Researcher: The target is co-chaperonin GroES from an uncultured virus: MADAKLDFQPYGGWVILPNPAAKKRESGIILEDDVANKLRTNVLEVLAVGPDCRQTQVGDTVMVDPSSEAMIVHINEVSYLFVNEFQILGKF

The starting antibody Fv, numbered sequentially along each chain, is: VH: QVQLVESGGGLVKPGGSLRLSCAASGFDFNYDGMTWIRQAPGQGLEWVSYIIGSGTATYYADSVKGRFTISRDNAKNSLFLQMNSLRVEDTAVYYCARFDYARRSLVWGQGTTVTVSS VL: DIQMTQSPSSLSASVGDRVTITCRASQSILIFLNWYQQKPGKAPKLLIYAADTLESGVPSRFSGSGSGTDFTLTISSLQPEDFATYYCQQGIRFRVLTFGQGTRLEIK

The predicted pose of the binder on its target:
Amino acid sequence: MADAKLDFQPYGGWVILPNPAAKKRESGIILEDDVANKLRTNVLEVLAVGPDCRQTQVGDTVMVDPSSEAMIVHINEVSYLFVNEFQILGKF
Amino acid sequence: QVQLVESGGGLVKPGGSLRLSCAASGFDFNYDGMTWIRQAPGQGLEWVSYIIGSGTATYYADSVKGRFTISRDNAKNSLFLQMNSLRVEDTAVYYCARFDYARRSLVWGQGTTVTVSS
Amino acid sequence: DIQMTQSPSSLSASVGDRVTITCRASQSILIFLNWYQQKPGKAPKLLIYAADTLESGVPSRFSGSGSGTDFTLTISSLQPEDFATYYCQQGIRFRVLTFGQGTRLEIK
């Protein structure tokens, strides 16, 4: 039995993050806007890193600069956020 | 509605093996990290293992490292825990849980009981 | 690892009492603190997430507060169904989940 995994290796200093705002749930659970704002959508788990990332590893919980625009990329119809490591303020 | 149903628990002798399964429904399994948490009789909750939603990394508590293997099959919406070289202290109810990235909280299954006894 | 310390470890109270349970993290977890209720033979049930947000269907007598390292769960007027064990859990690091040791709330 093979484990599923993200079939995409980012280049350079790119970091792949989940996109919870675009995530559709089969259960119908939808967060209200005020709850979503409280949950700080800029604190995210790292799913993949490019070879030039120096301080960021898969599985880290990072804080992304909230003033930065994250690039939305679809891979196999799943929506992800792409940021550069320079857009990451730190990790927990 | 999110549902997680564990199976594969039972009675096994020390040194034996079991494979736990968790069938998931009601959410996009490909996004969320999945975890196993156990609770020994009369004891608190103990994290066992985690697999990231992308499947690219796995993590284990020191007490099970080298003996347990977490895996997922996203096509079948299933999570697994292969438990080898079982010890009496592995006796517990094992919960499958989804880590909901949006709420940053756990959604729990009902648990499956593993008893390791001579 | 982020250690979670709950206090008290057990508590006896009467129906109608106000109860407060505390949880302390060994480092800041921002607001990412969850509270679960567990009754014997059952899986834990989410009560509160993001420190103070009630899960759907949870009675308003439950409330949470705190940020950073210090968090509190309060039950304003205990009901018979509230006698259970309560756990806090940090939701900031997924790969090494940590729980408080639990607080057993018993009827007096």

Modeller: All structures and outcomes here come from computed predictions of the interface, not from measurements.

Researcher: The first mutant combines heavy Y31->R and light R93->Y. Heavy Y31 rests against target V78, while light R93 lies on target F92 and hydrogen-bonds to its backbone. Does binding rise?

Modeller: No, predicted binding falls sharply. The complex has no reliable pose, so I cannot tell which substitution is responsible. The starting design remains the incumbent.

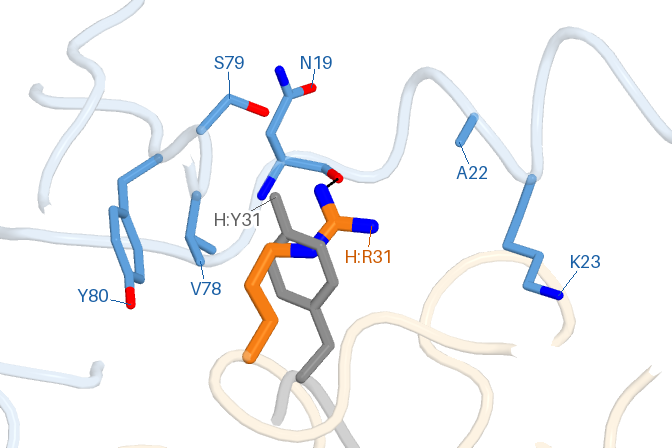
Heavy Y31->R near target K23, V78 and Y80, with the old side chain gray, the new one orange and target residues blue. Each close-up shows one of several predicted models, with close polar atoms joined by dashes; the text counts only contacts that most of the models share.

Researcher: Heavy D32 forms a salt bridge with target K23, and light F32 touches target L39 and V43. Are heavy D32->V and light F32->Y beneficial?

Modeller: No, they are predicted to be highly detrimental, and the binding geometry becomes uncertain. Valine cannot make the salt bridge, and tyrosine brings a hydroxyl toward a greasy patch. Either could matter.

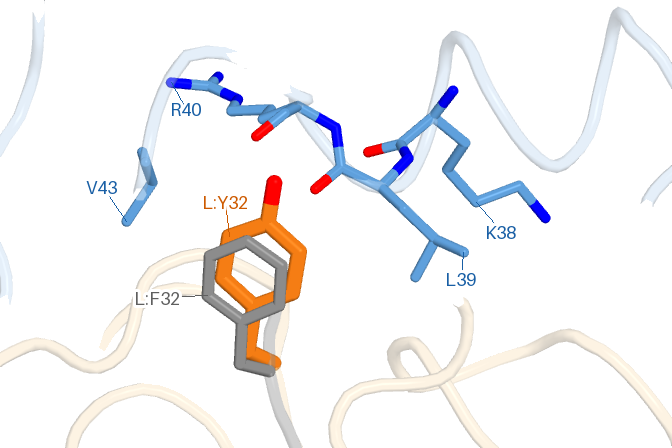
Light F32->Y, laid onto the earlier pose, with target K38, L39, R40 and V43.

Researcher: Heavy R103 grazes target I29, L31 and L39. Heavy R104 touches target V43 and hydrogen-bonds to its backbone. Is binding preserved with heavy R103->K and R104->H?

Modeller: Preserved and improved in the prediction, so this becomes the incumbent. Heavy H104 contacts target R40 and V43 and bonds to both backbones, while heavy K103 only brushes R40. The pose shifts: the light chain loses its contacts with target K38, but light I31 gains target A36 and L39, and light F32 gains R40. A compact, largely neutral histidine may sit more easily beside that arginine.

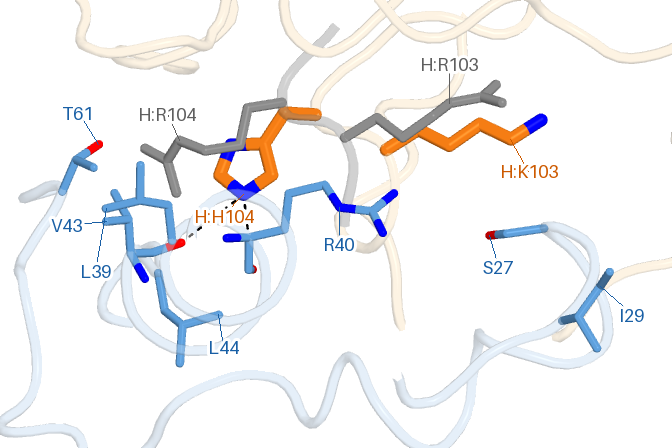
Heavy R104->H and R103->K with target I29, L39, R40 and V43.

Researcher: Light F32 now covers target L39, R40 and V43. Light I92 touches target F92 and bonds through its backbone to target T61, and light R93 bonds to the target F92 backbone. Before I order light F32->E, I92->L and R93->Y, do they hurt?

Modeller: Yes, predicted binding suffers badly, with no dependable pose. Burying glutamate against leucine and valine could be costly, though the substitutions cannot be separated.

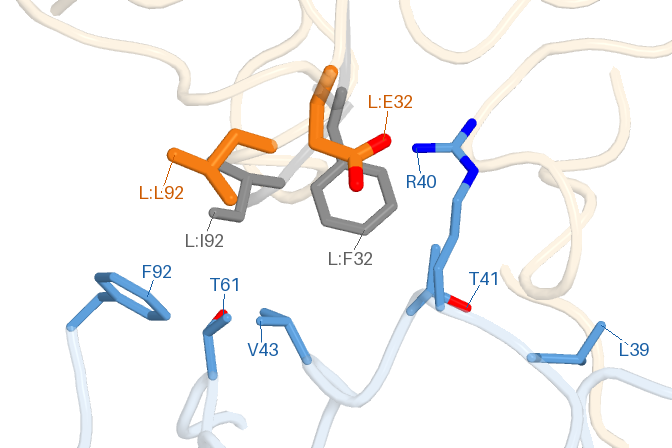
Light F32->E and I92->L with target L39, R40, V43, T61 and F92.

Researcher: Heavy Y50 leans on and hydrogen-bonds to target E45, and light R95 lies against target G59. Classify heavy Y50->L with light R95->P: enhancing, neutral or detrimental?

Modeller: Strongly detrimental to predicted affinity, and the placement is unresolved. Leucine has no hydroxyl to offer the glutamate, and proline may distort the light-chain loop.

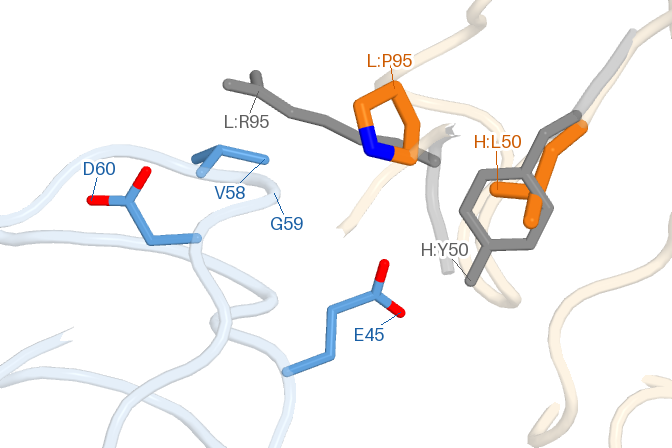
Light R95->P and heavy Y50->L, laid onto the earlier pose, with target E45, G59 and D60.

Researcher: Heavy A102 just reaches target P20 and R40, and heavy H104 holds the backbone of target R40 and V43. Would heavy A102->D with H104->E be preferred over the incumbent?

Modeller: No, the incumbent is expected to bind far better. The mutant has no trustworthy pose. Acids might seem to suit target R40, but the nearby nonpolar groups and backbone carbonyls probably make poor surroundings for them.

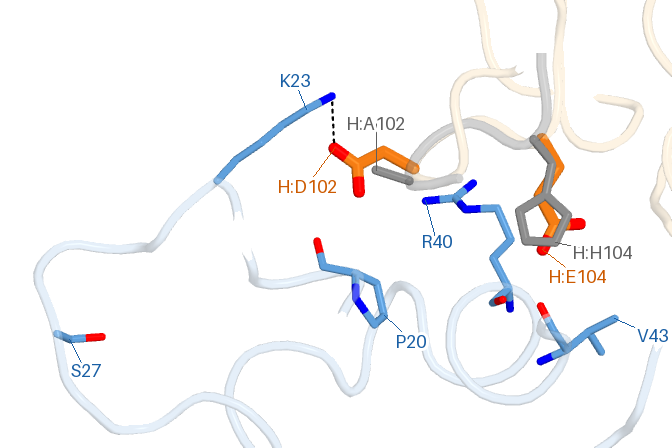
Heavy H104->E and A102->D with target P20, K23, R40 and V43.

Researcher: Heavy Y101 touches target P18 and E45 and hydrogen-bonds to E45, which light F94 also touches. Does binding rise after heavy Y101->W and light F94->H?

Modeller: No, it is predicted to fall. Heavy W101 contacts target P18, L44 and E45 but loses the hydrogen bond. Light H94 bonds to target E45 and T61, apparently without compensating. Heavy D28 also ends up near the like-charged target E26.

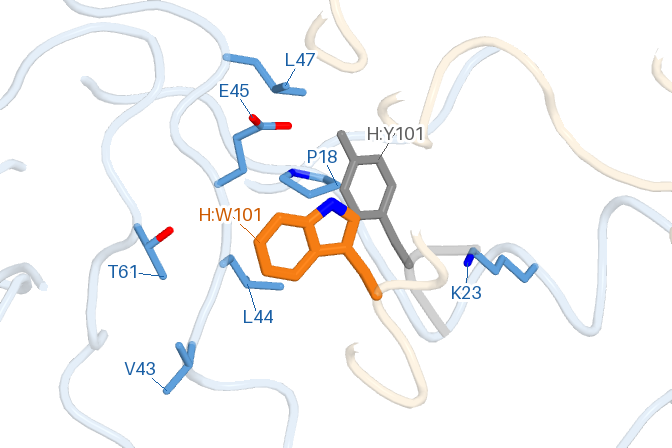
Heavy Y101->W with target P18, L44, E45 and L47.

Researcher: Heavy A102 has little contact, while light I31 rests on target A36 and L39. Can heavy A102->P with light I31->Y be regarded as beneficial?

Modeller: No, the prediction is detrimental. Heavy P102 meets target P20, and light Y31 touches target R40 and bonds to the L39 backbone. However, the pose moves, separating heavy D32 from target K23, light F32 from target L39, and light R95 from target G59. Those losses probably outweigh the gains.

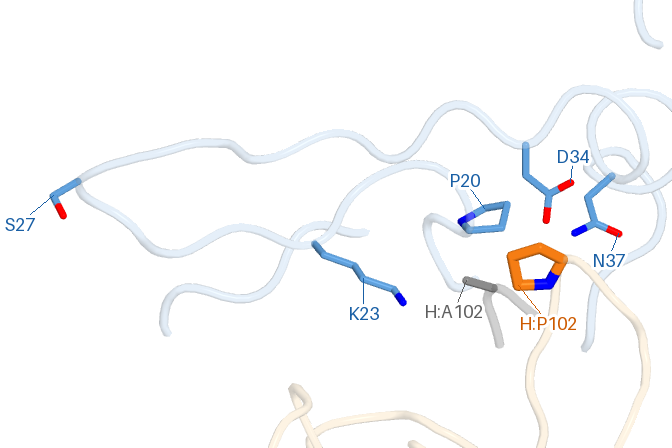
Heavy A102->P with target P20, K23 and S27.

Researcher: Light L30 sits against target F92, whose backbone light R93 bonds to. Is binding preserved with light L30->R and R93->F?

Modeller: No, predicted binding is greatly reduced, leaving no credible pose. The pair may put charge where the target ring needs a nonpolar neighbor, while removing a side-chain hydrogen-bond donor.

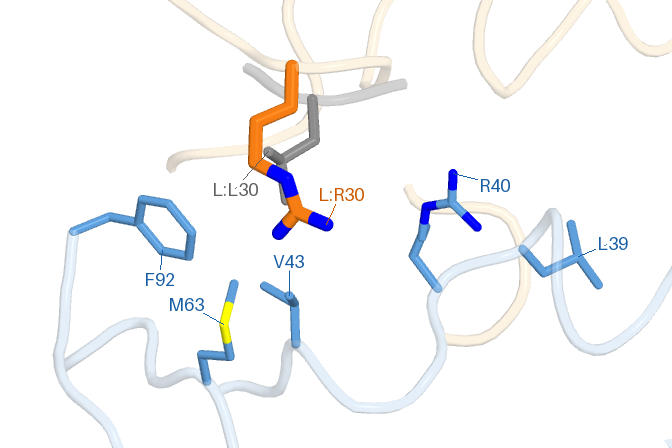
Light L30->R with target L39, V43, M63 and F92.

Researcher: Heavy Y59 bonds to the target V58 backbone, and heavy Y101 spans target P18 and E45. Do heavy Y59->K and Y101->L hurt binding?

Modeller: Yes, modelled binding suffers. Heavy K59 finds no lasting contact, and heavy L101 touches target P18 and L44 but lets go of E45. Losing both tyrosine hydrogen bonds is a plausible cause, despite small gains by light R93 and R95.

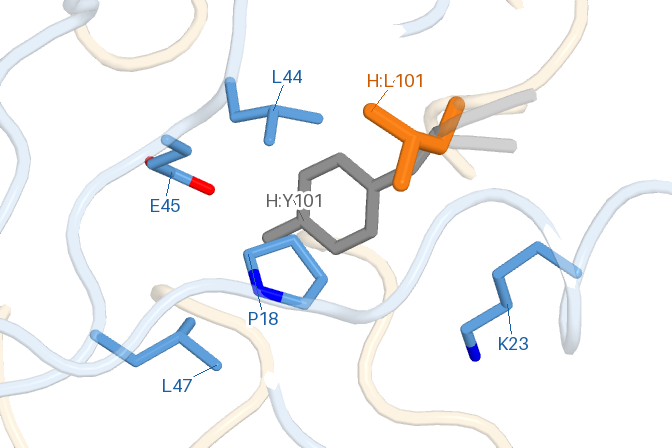
Heavy Y101->L with target P18, L44, E45 and L47.

Researcher: Heavy I52 lies on target E45 and L47. Heavy S54 nestles against target L6 and L47, bonding to both backbones. How would you classify heavy I52->R with S54->F?

Modeller: Severely detrimental in the prediction, with no settled pose. This snug spot probably lacks room for such large side chains, even if arginine could pair with target E45.

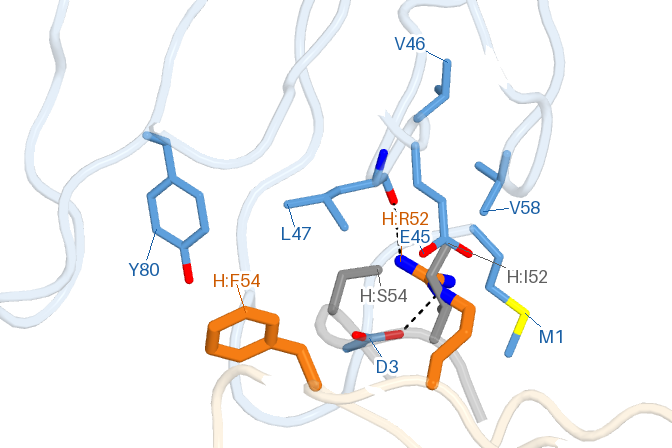
Heavy S54->F and I52->R with target E45, V46 and L47.

Researcher: Light F32 covers target L39, R40 and V43, and light R95 meets target G59. Would light F32->V with R95->Q be preferred?

Modeller: No, the incumbent is predicted to bind much better, and the mutant cannot be placed reliably. Valine may be too small to cover that patch, and glutamine removes a positive charge near target D60.

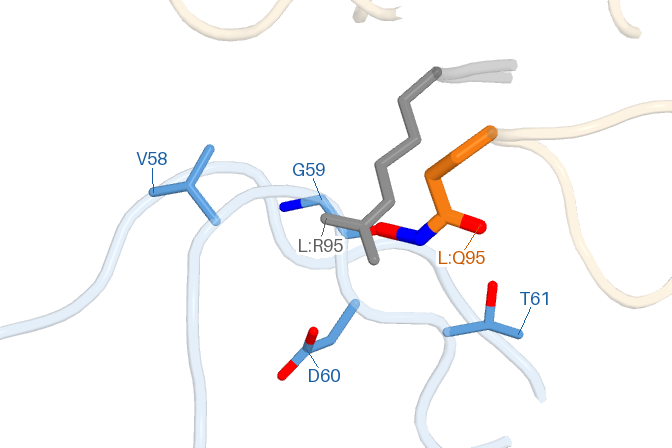
Light R95->Q with target V58, G59, D60 and T61.

Researcher: Heavy Y50 hydrogen-bonds to target E45, and light R93 to the target F92 backbone. Does binding rise with heavy Y50->F and light R93->F?

Modeller: No, computed binding drops steeply, and the pose is in doubt. Both substitutions remove hydrogen-bond donors. Every aromatic tried at light 93 has fared very poorly, though always alongside other changes.

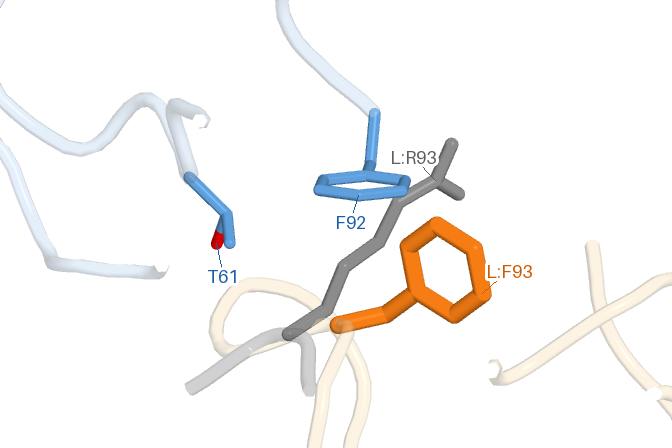
Light R93->F with target T61 and F92.

Researcher: Light R93 has that same backbone bond, and light F94 rests on target E45. Are light R93->K and F94->P beneficial?

Modeller: Yes, they are predicted to be beneficial, and this is the new incumbent. Light K93 keeps the bond and also lies against target F92. Light P94 only skims target E45 and T61, while light R95 gains a bond to the target G59 backbone. Heavy H104 loses its packing against target V43. Lysine retains a flexible, positive donor and proline may steady the loop, but neither is tested alone.

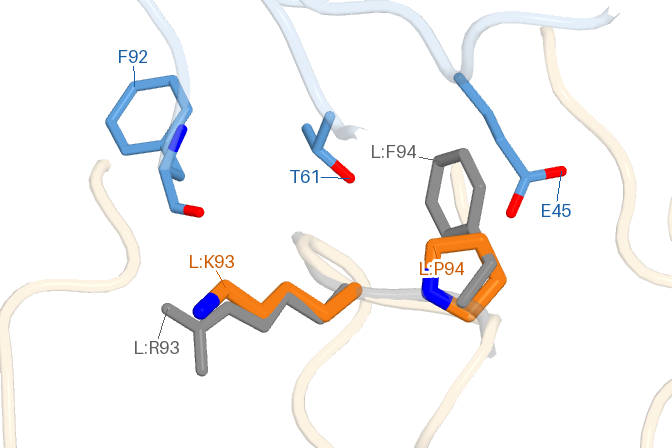
Light R93->K and F94->P with target E45, T61 and F92.

Researcher: Heavy N30 grazes target V78, heavy Y31 rests on target V78 and Y80, and heavy A102 now touches target P20. Is binding preserved with heavy N30->R, Y31->E and A102->L?

Modeller: Preserved and improved, according to the prediction, making this the incumbent. Heavy R30 lies on target V78 and bonds to the N76 backbone. Heavy L102 reaches target P20, K23, I29 and L31 and bonds through its backbone to R40, plausibly filling space that alanine leaves empty. Heavy D100 gains a salt bridge with target K23, and heavy R72 bonds to the target A4 backbone. Heavy E31 may simply be tolerated: it sits near the like-charged target E26, which loses a salt bridge with heavy R98.

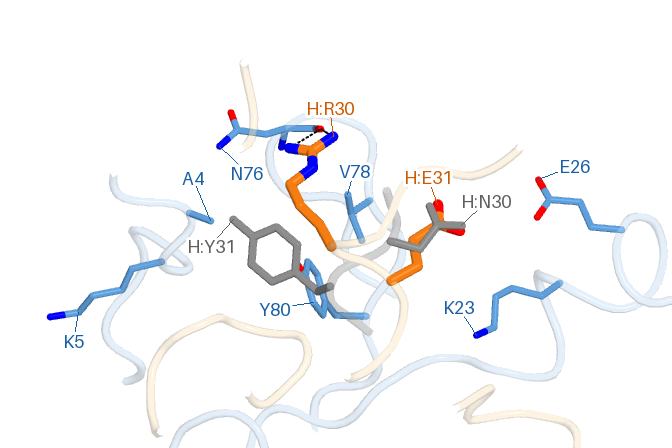
Heavy Y31->E and N30->R with target E26, N76, V78 and Y80.

Researcher: Heavy S54 bonds to the target L6 and L47 backbones. Heavy Y101 touches target P18, E45 and L47, with its bond to E45. Before I order heavy S54->T with Y101->M, do they hurt?

Modeller: Yes, binding is expected to suffer. Heavy T54 keeps the packing but loses both bonds, and heavy M101 touches target P18 and K23, leaving E45. Heavy T56 and R72 lose hydrogen bonds too, while heavy E31 replaces D100 in pairing with target K23. Threonine's extra methyl may disturb the close backbone fit, and methionine cannot supply tyrosine's hydroxyl.

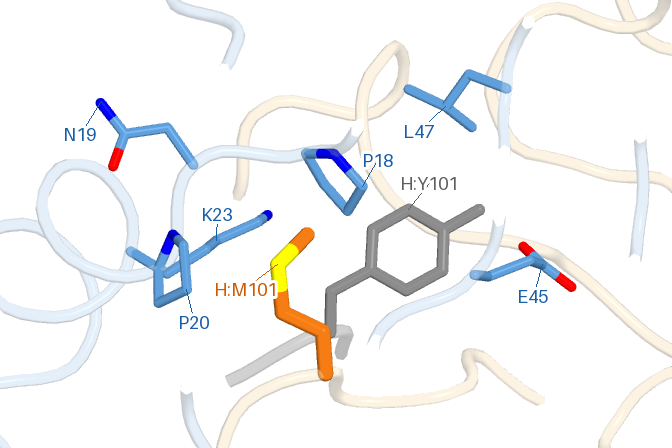
Heavy Y101->M with target P18, K23, E45 and L47.

Researcher: Heavy K103 only brushes target I29 and R40, and light L30 touches target F92. Is heavy K103->Q with light L30->I enhancing, neutral or detrimental?

Modeller: Detrimental to predicted affinity. Heavy Q103 hardly contacts the target, and light I30 keeps target F92 and adds L39, so the local contacts do not explain the decline. The cost may lie elsewhere: heavy Y101 trades target E45 for N19 and K23, and heavy R72 loses its bond to target A4.

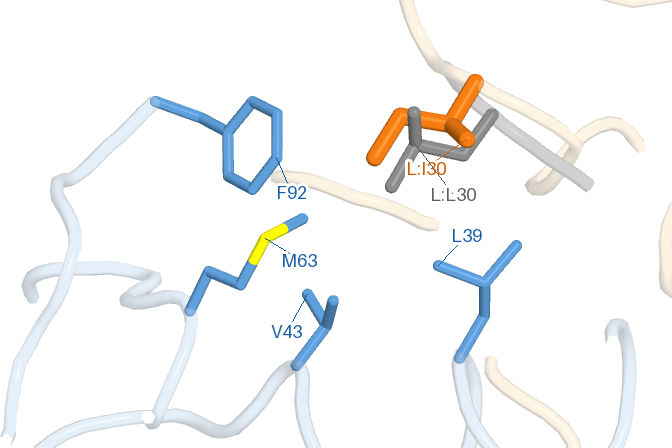
Light L30->I with target L39, V43, M63 and F92.

Researcher: Which design is best overall?

Modeller: The incumbent carrying heavy N30->R, Y31->E, A102->L, R103->K and R104->H with light R93->K and F94->P. It has a confidently modelled interface and is predicted to bind far better than the start: VH: QVQLVESGGGLVKPGGSLRLSCAASGFDFREDGMTWIRQAPGQGLEWVSYIIGSGTATYYADSVKGRFTISRDNAKNSLFLQMNSLRVEDTAVYYCARFDYLKHSLVWGQGTTVTVSS VL: DIQMTQSPSSLSASVGDRVTITCRASQSILIFLNWYQQKPGKAPKLLIYAADTLESGVPSRFSGSGSGTDFTLTISSLQPEDFATYYCQQGIKPRVLTFGQGTRLEIK

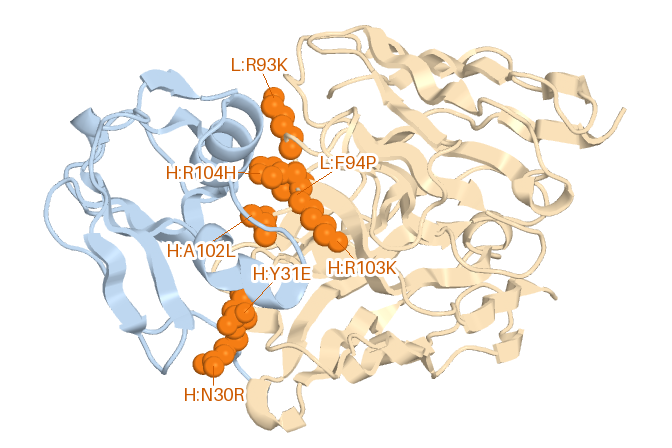
The whole final complex, with the target pale blue, the binder pale orange and side chains that differ from the start as orange spheres.

Researcher: What does this target want from a binder?

Modeller: The predictions favor tyrosines at heavy 50 and 101 bonding to target E45, serine at heavy 54 fitting against the target L6 and L47 backbones, and acids at heavy 32 and 100 pairing with target K23. They favor nonpolar cover from heavy L102 around target P20, I29 and L31, from light I31 and F32 over target L39, and from light L30 and I92 around target F92. The preferred partners for exposed target backbone include heavy R30, Y59 and H104 and light K93 and R95.

They disfavor aromatics at light 93, acids at heavy 102 and 104, extra bulk at heavy 52 and 54, and replacing light F32 or either tyrosine that bonds to target E45. Every mutant combines substitutions, so each single-position preference remains an inference.